Editing a nanobody against ZapA

The target is cell division protein ZapA from unclassified Candidatus Hydrogenedentes: MSPEQETVPVKIGTISLNVPVHLNRDVTVEIACRVGKKFSRIEEESGKMNTLSFAVQTAYEFAADLYDLEEQYREETREFNKALESIASQLKTLEKRYHLVSRHKKKDDEEPLEG

The starting nanobody, numbered sequentially rather than by an antibody scheme, is: QVQLQESGGGLVQAGGSLRLSCAASGRSIKYFILGWYRQAPGKERELVATIRYSGSTNYADSVRGRFTIARDNAKNTVYLQMNSLNPEDTAVYYCNARLSYYEDYPGSDYWGQGTQVTVSS

Computed backbone of the complex, before any changes:
């Protein structure tokens, strides 16, 4: 027995449809709203094309947005790794200083006191 | 929050050039889609040009070949170079910054106050 797919009725542009729930109802409505807003903006800015063209352009722009987000992630990851390497290098320098200080201090502490 | 401030507008003769600047403050605009829009008296605001994070640009047909949008992420600034101006380019020009993946999310779309460009014949 397969559970039925939960759906949410939404309106995207001029189209009313039932879409599968993504996480929960609120997120699903938000996704539909994002699609509708992008479609409307493209329609307003283009002004000379049919609905199918606007829908294809909407899909294309979501793909371009995803591509840009992936590039942002790669760049931020590179910058974060460079920062971690810099911190690790600074900690190694401090560790070497601590070892030198600890050896010097331990040597002094081990020396007997003579009266 | 992002605050946008346009500059470089003014009066120019037909055939002349102007360079608009839009300086952003509050946060980096590096990942934003940046744009210029314009609104002539009695008309709706219309798209002039956009530039994405990747550097990809889009221009309205009426300005293609004459206007160039550019971004300088180090200066947190977007520019519009306007060449071969004609009186039909007269409008208030607005700078826009938006995050593409948050297009319909409050606080992901920012506008400047606008700068007047007037092209005399």
């Amino acid at each position: 027995m397969s559970p039925e797919q939960e759906t949410v009725p939404v309106k995207i542009g001029t189209i009313s449809l039932n879409v599968p729930v993504h996480l929960n109802r609120d997120v699903t409505v938000e996704i539909a709203c994002r699609v509708g807003k992008k479609f409307s903006r493209i329609e307003e800015e283009s002004g000379k094309m049919n609905t199918l063209s606007f829908a294809v352009q909407t899909a294309y722009e979501f793909a371009a947005d995803l591509y840009d987000l992936e590039e942002q992630y790669r760049e931020e990851t590179r910058e974060f790794n460079k920062a971690l390497e810099s911190i690790a290098s600074q900690l190694k320098t401090l560790e070497k200083r601590y070892h030198l200080v600890s050896r010097h201090k331990k040597k002094d502490d081990e020396e007997p006191l003579e009266g | 929050q992002v605050q946008l401030q346009e500059s470089g507008g003014g009066l120019v003769q037909a055939g002349g050039s102007l360079r608009l600047s839009c300086a952003a403050s509050g946060r980096s605009i590096k990942y934003f889609i940046l744009g210029w829009y314009r609104q002539a008296p009695g008309k709706e605001r219309e798209l002039v040009a956009t530039i994405r994070y990747s550097g990809s640009t889009n221009y309205a047909d009426s300005v293609r070949g004459r206007f160039t949008i550019a971004r300088d992420n180090a200066k947190n600034t977007v520019y519009l170079q306007m060449n071969s101006l004609n009186p039909e380019d007269t409008a208030v020009y607005y700078c826009n910054a938006r995050l593409s993946y948050y297009e319909d999310y409050p606080g992901s779309d920012y506008w400047g106050q606008g700068t007047q460009v007037t092209v005399s014949s």

All structures here are computed, and the effect of each edit comes from comparing predicted interfaces, with nothing measured experimentally.

The first variant, S100->Y in the binder's CDR3, is predicted to bind more weakly than the starting design. The serine rests against target D65, and with tyrosine there the nanobody cannot be placed reliably. A large ring may be hard to fit so close to the helix. The starting design remains the current lead.

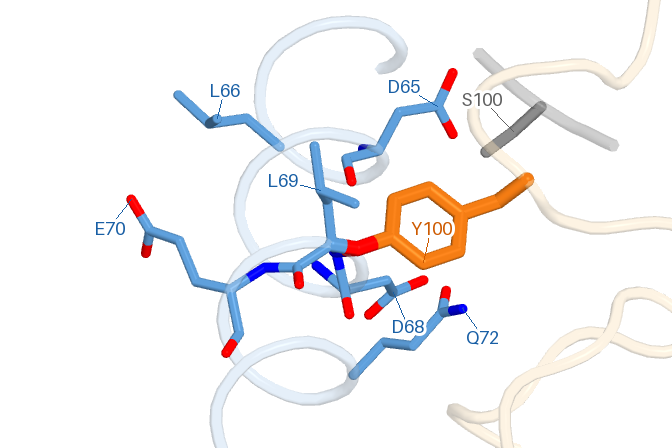
S100->Y, with the old side chain in gray, the new one in orange and target residues, including D65, D68 and L69, in blue. Each close-up shows one of several predicted models, with close polar atoms joined by dashes; the discussion ignores those that don't recur across predictions.

Y31->Q/R52->W/D104->E, an edit in each CDR, is expected to reduce affinity greatly. In the lead, binder Y31 lies against target Q72 and E76, R52 forms salt bridges with target D65 and D68, and D104 touches target K37. The variant has no dependable pose. Losing the positive charge beside the aspartates is a plausible cause, though the edits are not separated here.

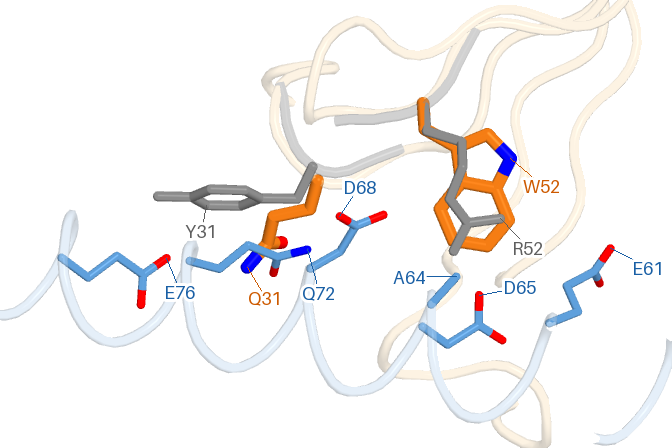
R52->W and Y31->Q, with the variant laid onto the earlier pose, near target D65, D68, Q72 and E76.

With Y31->M/R98->H, predicted binding is weaker. Methionine cannot reproduce the tyrosine's hydrogen bond to target E76, and histidine shortens a CDR3 side chain that lies against target R41 despite their shared positive charge. The new complex is too uncertain to show which change matters.

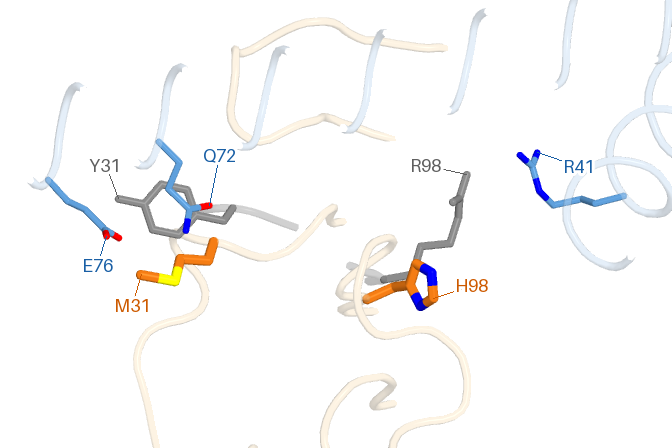
Y31->M and R98->H with target R41, Q72 and E76.

Y31->N/R98->A is predicted to be strongly deleterious. The same binder positions now carry smaller side chains, and no convincing arrangement emerges. Alanine would remove any repulsion from target R41, but it also removes most of the surface that the arginine offers for packing.

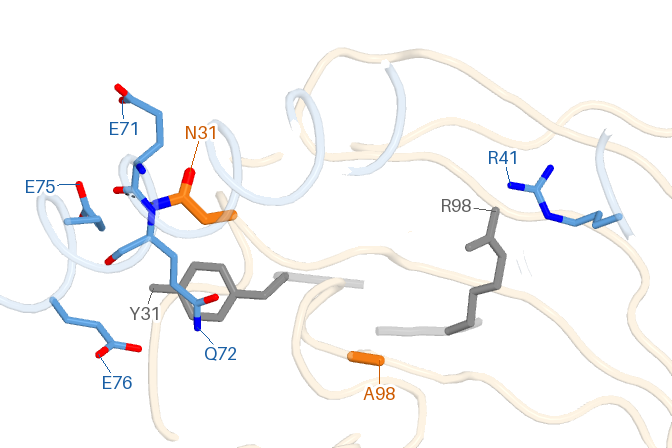
Y31->N and R98->A with target R41, Q72, E75 and E76.

S100->P is expected to enhance affinity, and it becomes the current lead. Proline sits against target D65 just as serine does, and the only new feature is that binder R98 comes near target K38, another like charge. Those contacts do not explain the gain. One possibility is that proline, by restricting the backbone, holds CDR3 in a shape that suits the helix.

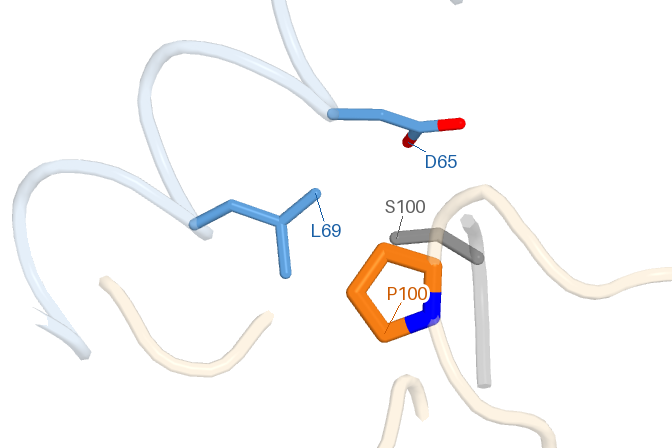
S100->P beside target D65 and L69.

On this proline background, R98->H is predicted to bind more weakly. The arginine sits near target K38 and R41, so a mostly uncharged histidine might look like a relief, yet the pose becomes uncertain. Since this edit stands alone, it suggests that the arginine's reach or its support of the loop outweighs the repulsion.

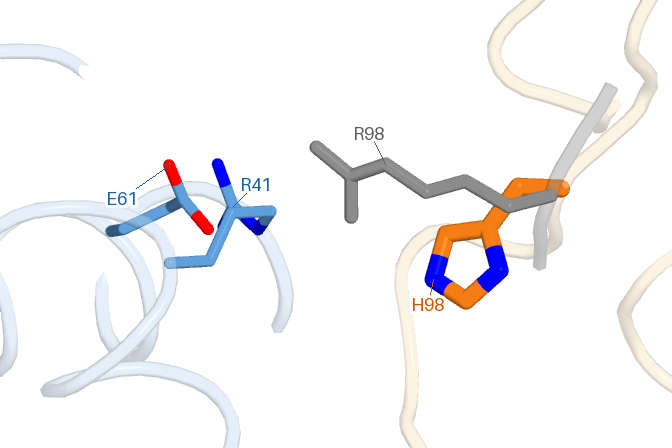
R98->H beside target R41 and E61.

Y53->F/Y102->E/D104->E is predicted to be neutral, so the current lead stays. In CDR2, F53 keeps the packing against target E71 but lacks the hydroxyl that bonds to E75. In CDR3, Y102 only grazes target R34, whereas E102 forms a salt bridge with target R41. Meanwhile binder E103 lets go of target K38, and position 104 loses touch with target K37. The gains and losses may simply cancel.

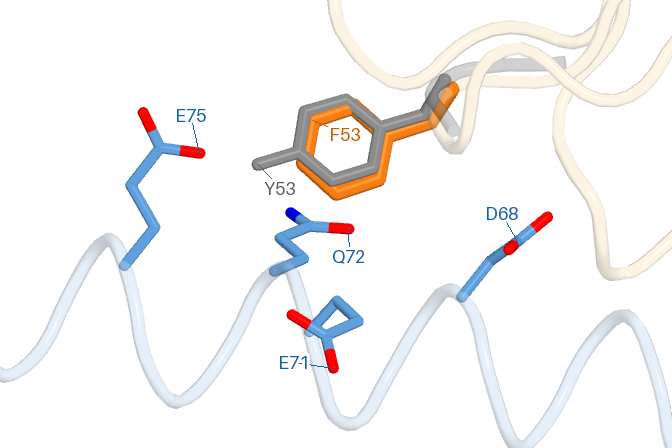
Y53->F with target D68, E71, Q72 and E75.

R52->F alone makes predicted binding much weaker. The CDR2 arginine rests on target A64 and pairs with D65 and D68, which lie about a helical turn apart. Phenylalanine has bulk but no charge or hydrogen bond donor to offer these carboxylates, and the nanobody no longer docks convincingly. This points to binder R52 as an anchor.

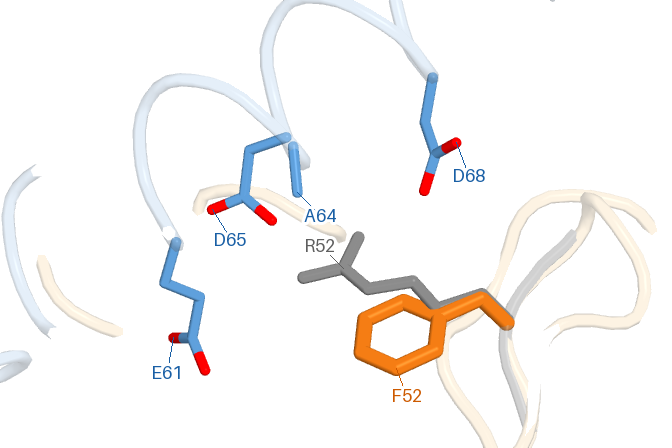
R52->F, with the variant laid onto the earlier pose, near target A64, D65 and D68.

Y53->F/R98->G/Y105->F is expected to reduce affinity sharply. It removes the hydroxyl that binder Y53 offers to target E75, the whole side chain at 98, and the hydroxyl of Y105, a residue that only brushes target E30 and R34. No reliable pose results. F53 has already appeared in a neutral variant, so suspicion falls more on a flexible glycine in place of R98, without proof.

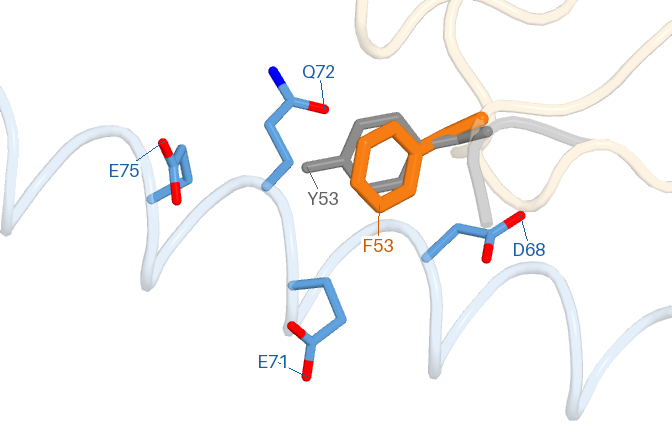
Y53->F near target D68, E71, Q72 and E75.

Y53->R/S54->V/E103->Q is predicted to be deleterious. Binder R53 trades the tyrosine's contacts for a salt bridge with target E75 and packing against Q72, while position 54 remains marginal. Q103 loses the glutamate's salt bridges to target K38 and R41 and finds no lasting partner. That loss may outweigh the additions, which include a hydrogen bond from binder Y101 to target Q72.

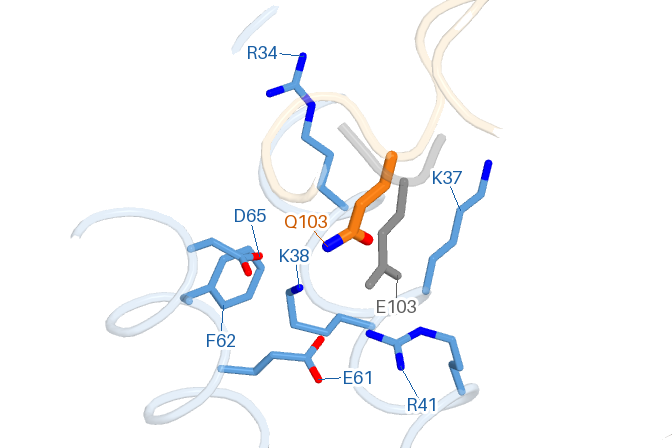
E103->Q with target residues including K38, R41 and E61.

Predicted binding is far weaker for R98->G/P100->L/D104->Y. Together these edits take from CDR3 the arginine near target K38 and R41, the proline against target D65 and the aspartate beside target K37. The loop may lose both its shape and its charge pattern, but the pose is too doubtful to divide the blame.

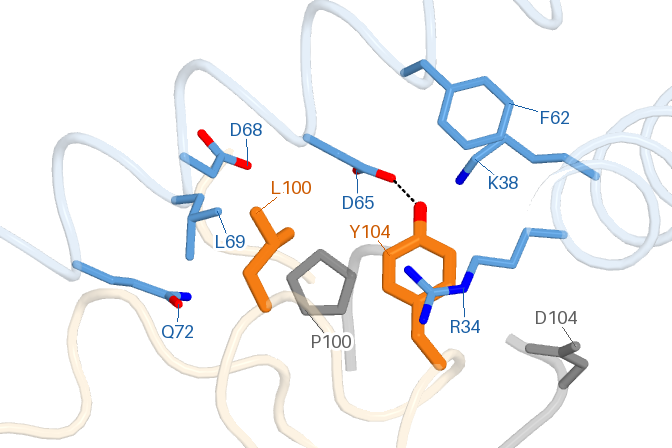
P100->L and D104->Y with target residues including R34, K38, D65 and L69.

Y31->G/D109->N is predicted to bind more tightly, and both edits join P100 in the current lead. Glycine gives up the tyrosine's packing and its hydrogen bond to target E76, keeping only a faint contact with Q72. Binder position 109 has no lasting contact before or after.

The gains appear elsewhere: binder R52 hydrogen bonds to the backbone of target A64, Y53 meets target D68, and R98 forms a salt bridge with target E61. Removing the CDR1 ring may let the other loops settle closer, though an indirect effect of N109 cannot be excluded.

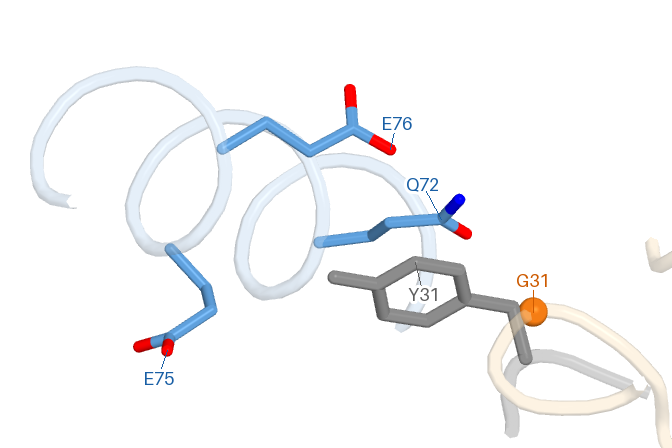
Y31->G beside target Q72, E75 and E76.

G31->E/R52->G/Y105->F is expected to reduce affinity severely. Glycine at 52 deletes the side chain that engages target A64, D65 and D68, and glutamate at 31 brings negative charge toward an acidic stretch of helix. Binder Y105, now resting on target E30, loses its hydroxyl. The variant cannot be placed with confidence, and the loss of R52 may be enough to account for that.

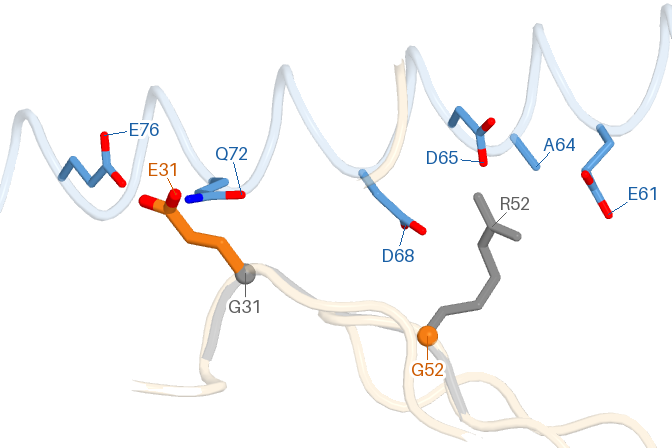
R52->G and G31->E, with the variant laid onto the earlier pose, near target A64, D65, D68 and Q72.

L99->R leaves predicted binding essentially unchanged and is not carried forward. Although it lies between binder R98 and P100, position 99 makes no consistent contact with the target as either leucine or arginine. A salt bridge between binder K30 and target E79 disappears at no evident cost.

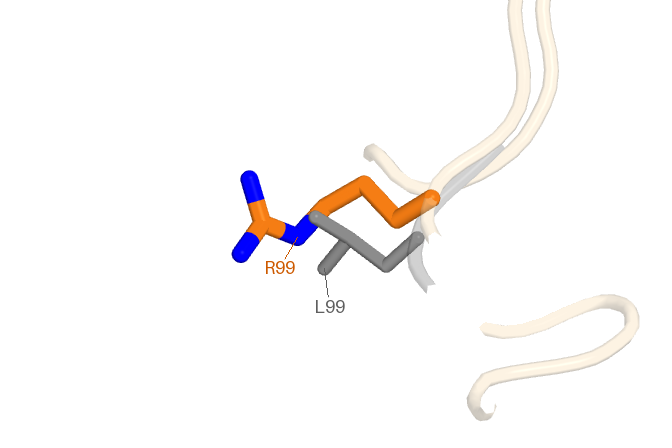
L99->R, with no target residue close enough to be drawn.

Y101->H/E103->W is predicted to bind more weakly. Binder Y101 nestles against target R34 and F62 and bonds through its backbone to D65, whereas histidine only skims R34 and D65. W103 leans on target R34 but cannot replace the salt bridges to K38 and R41. Binder D104 gains a salt bridge with target K37, while R52 loses its bond to the backbone of target A64. Either edit could be responsible for the net loss.

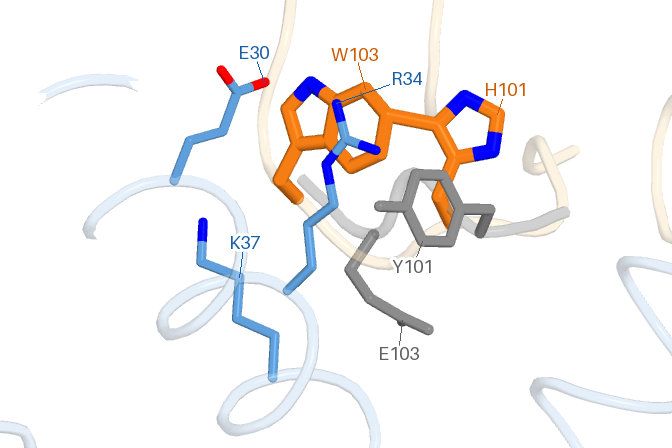
E103->W and Y101->H, with the old binder laid onto the new pose, near target E30, R34 and K37.

With N58->Y/Y105->S/S108->G, predicted binding is stronger, and all three edits enter the current lead. Only position 105 touches the target, where the tyrosine's packing against E30 gives way to a serine hydrogen bond with R34.

Elsewhere, the backbones of binder G31 and Y101 gain hydrogen bonds to target Q72 and R34 respectively, and P100 reaches target D68. Binder R98 is no longer close to target K38, while R52 loses its hydrogen bond to target A64 and E103 its contact with target K37. The smaller serine may help CDR3 close around R34, but its share cannot be separated from those of Y58 and G108.

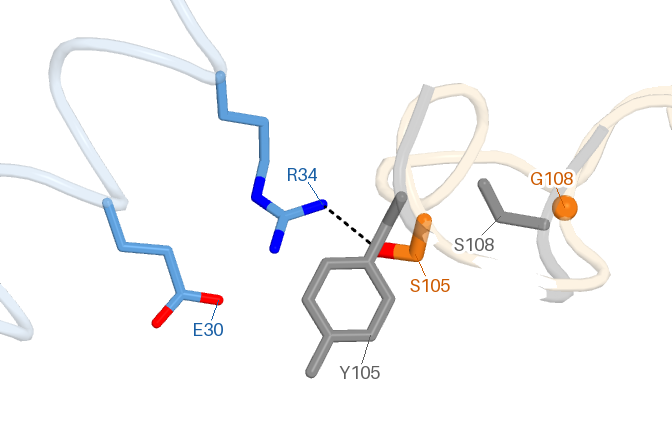
Y105->S and S108->G with target E30 and R34.

R52->K/Y101->R/E103->Y is predicted to be highly deleterious, and it yields no trustworthy pose. Lysine keeps the charge at 52 but lacks the broad guanidinium group suited to spanning target D65 and D68. Arginine at 101 replaces a ring packed against target R34, F62 and L69 with a charge that R34 could repel. Tyrosine at 103 leaves target K38 and R41 without their acidic partner on the binder. Any of these could contribute.

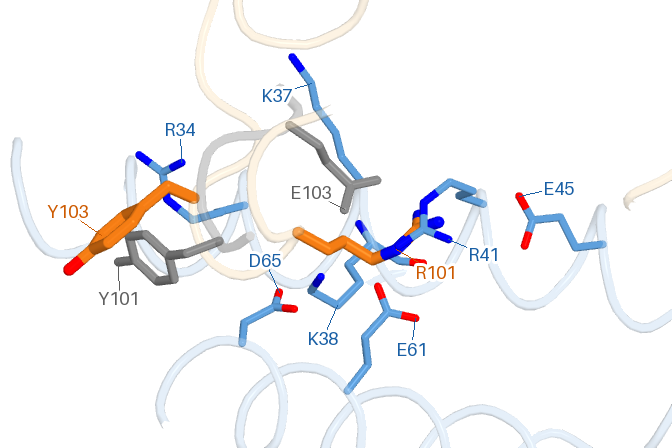
Y101->R and E103->Y, with the variant laid onto the earlier pose, near target R34, K38, R41 and D65.

R52->L is expected to reduce affinity by a large margin. Leucine could in principle cover target A64, but it cannot form the arginine's salt bridges with D65 and D68, and the complex becomes ill defined. As with phenylalanine, hydrophobic bulk appears to be no substitute for charge pairing here.

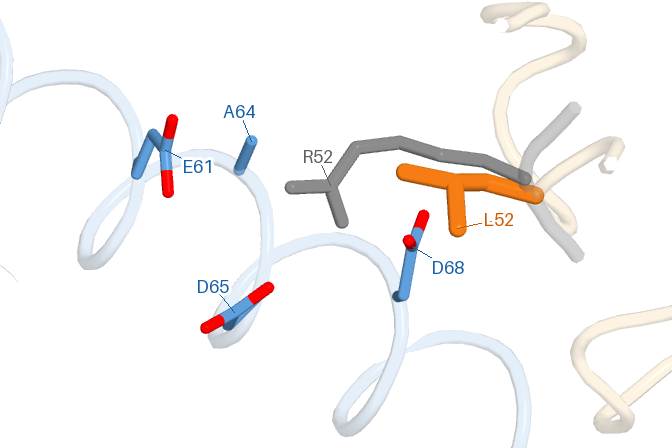
R52->L beside target E61, A64, D65 and D68.

P100->L is predicted to bind much more weakly. Proline fits against target D65, D68 and L69. Leucine still touches D65 and L69 and adds a backbone hydrogen bond to target Q72, but the nanobody shifts. Binder R27 picks up target E76 and E79 and K30 leans on target E75, while G31 loses its bond to target Q72 and framework Y37 parts from target E45. The larger, more flexible residue seems to unseat the wider interface.

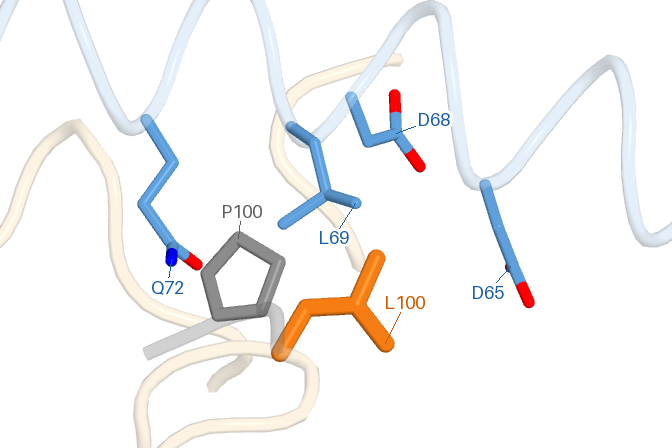
P100->L, with the old binder laid onto the new pose, near target D65, D68, L69 and Q72.

The best design overall carries Y31->G/N58->Y/S100->P/Y105->S/S108->G/D109->N. It is predicted to bind far more tightly than the start, with moderate confidence in the modelled interface.

Its sequence is: QVQLQESGGGLVQAGGSLRLSCAASGRSIKGFILGWYRQAPGKERELVATIRYSGSTYYADSVRGRFTIARDNAKNTVYLQMNSLNPEDTAVYYCNARLPYYEDSPGGNYWGQGTQVTVSS

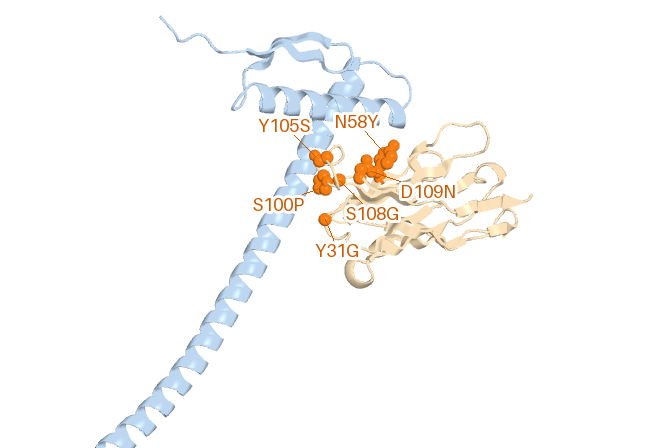
The whole final complex, with the target in pale blue, the binder in pale orange and the side chains that differ from the start as orange spheres.

The predictions favor a binder that matches both an acidic and a basic stretch of ZapA's helices. On the acidic side, the clearest preference is for arginine at binder position 52, paired with target D65 and D68. It is supported by an aromatic ring at 53 against target E71 and Q72, and by binder K30 reaching target E75 and E79. Position 100 favors a compact residue, with proline the best of those tried.

On the basic side, the predictions favor glutamate at binder 103 facing target K38 and R41, and tyrosine at 101 against target R34, F62 and L69, although neither is edited alone. Binder D104 and S105 give target R34 acidic and polar partners, and framework Y37 holds target E45. Binder R98 is worth keeping despite its like-charged neighbor. Glycine at 31 and serine at 105 are favored only as parts of combined edits. The changes to avoid are replacing R52, shortening R98, putting a bulky side chain at 100 and, less certainly, removing the charge at 103.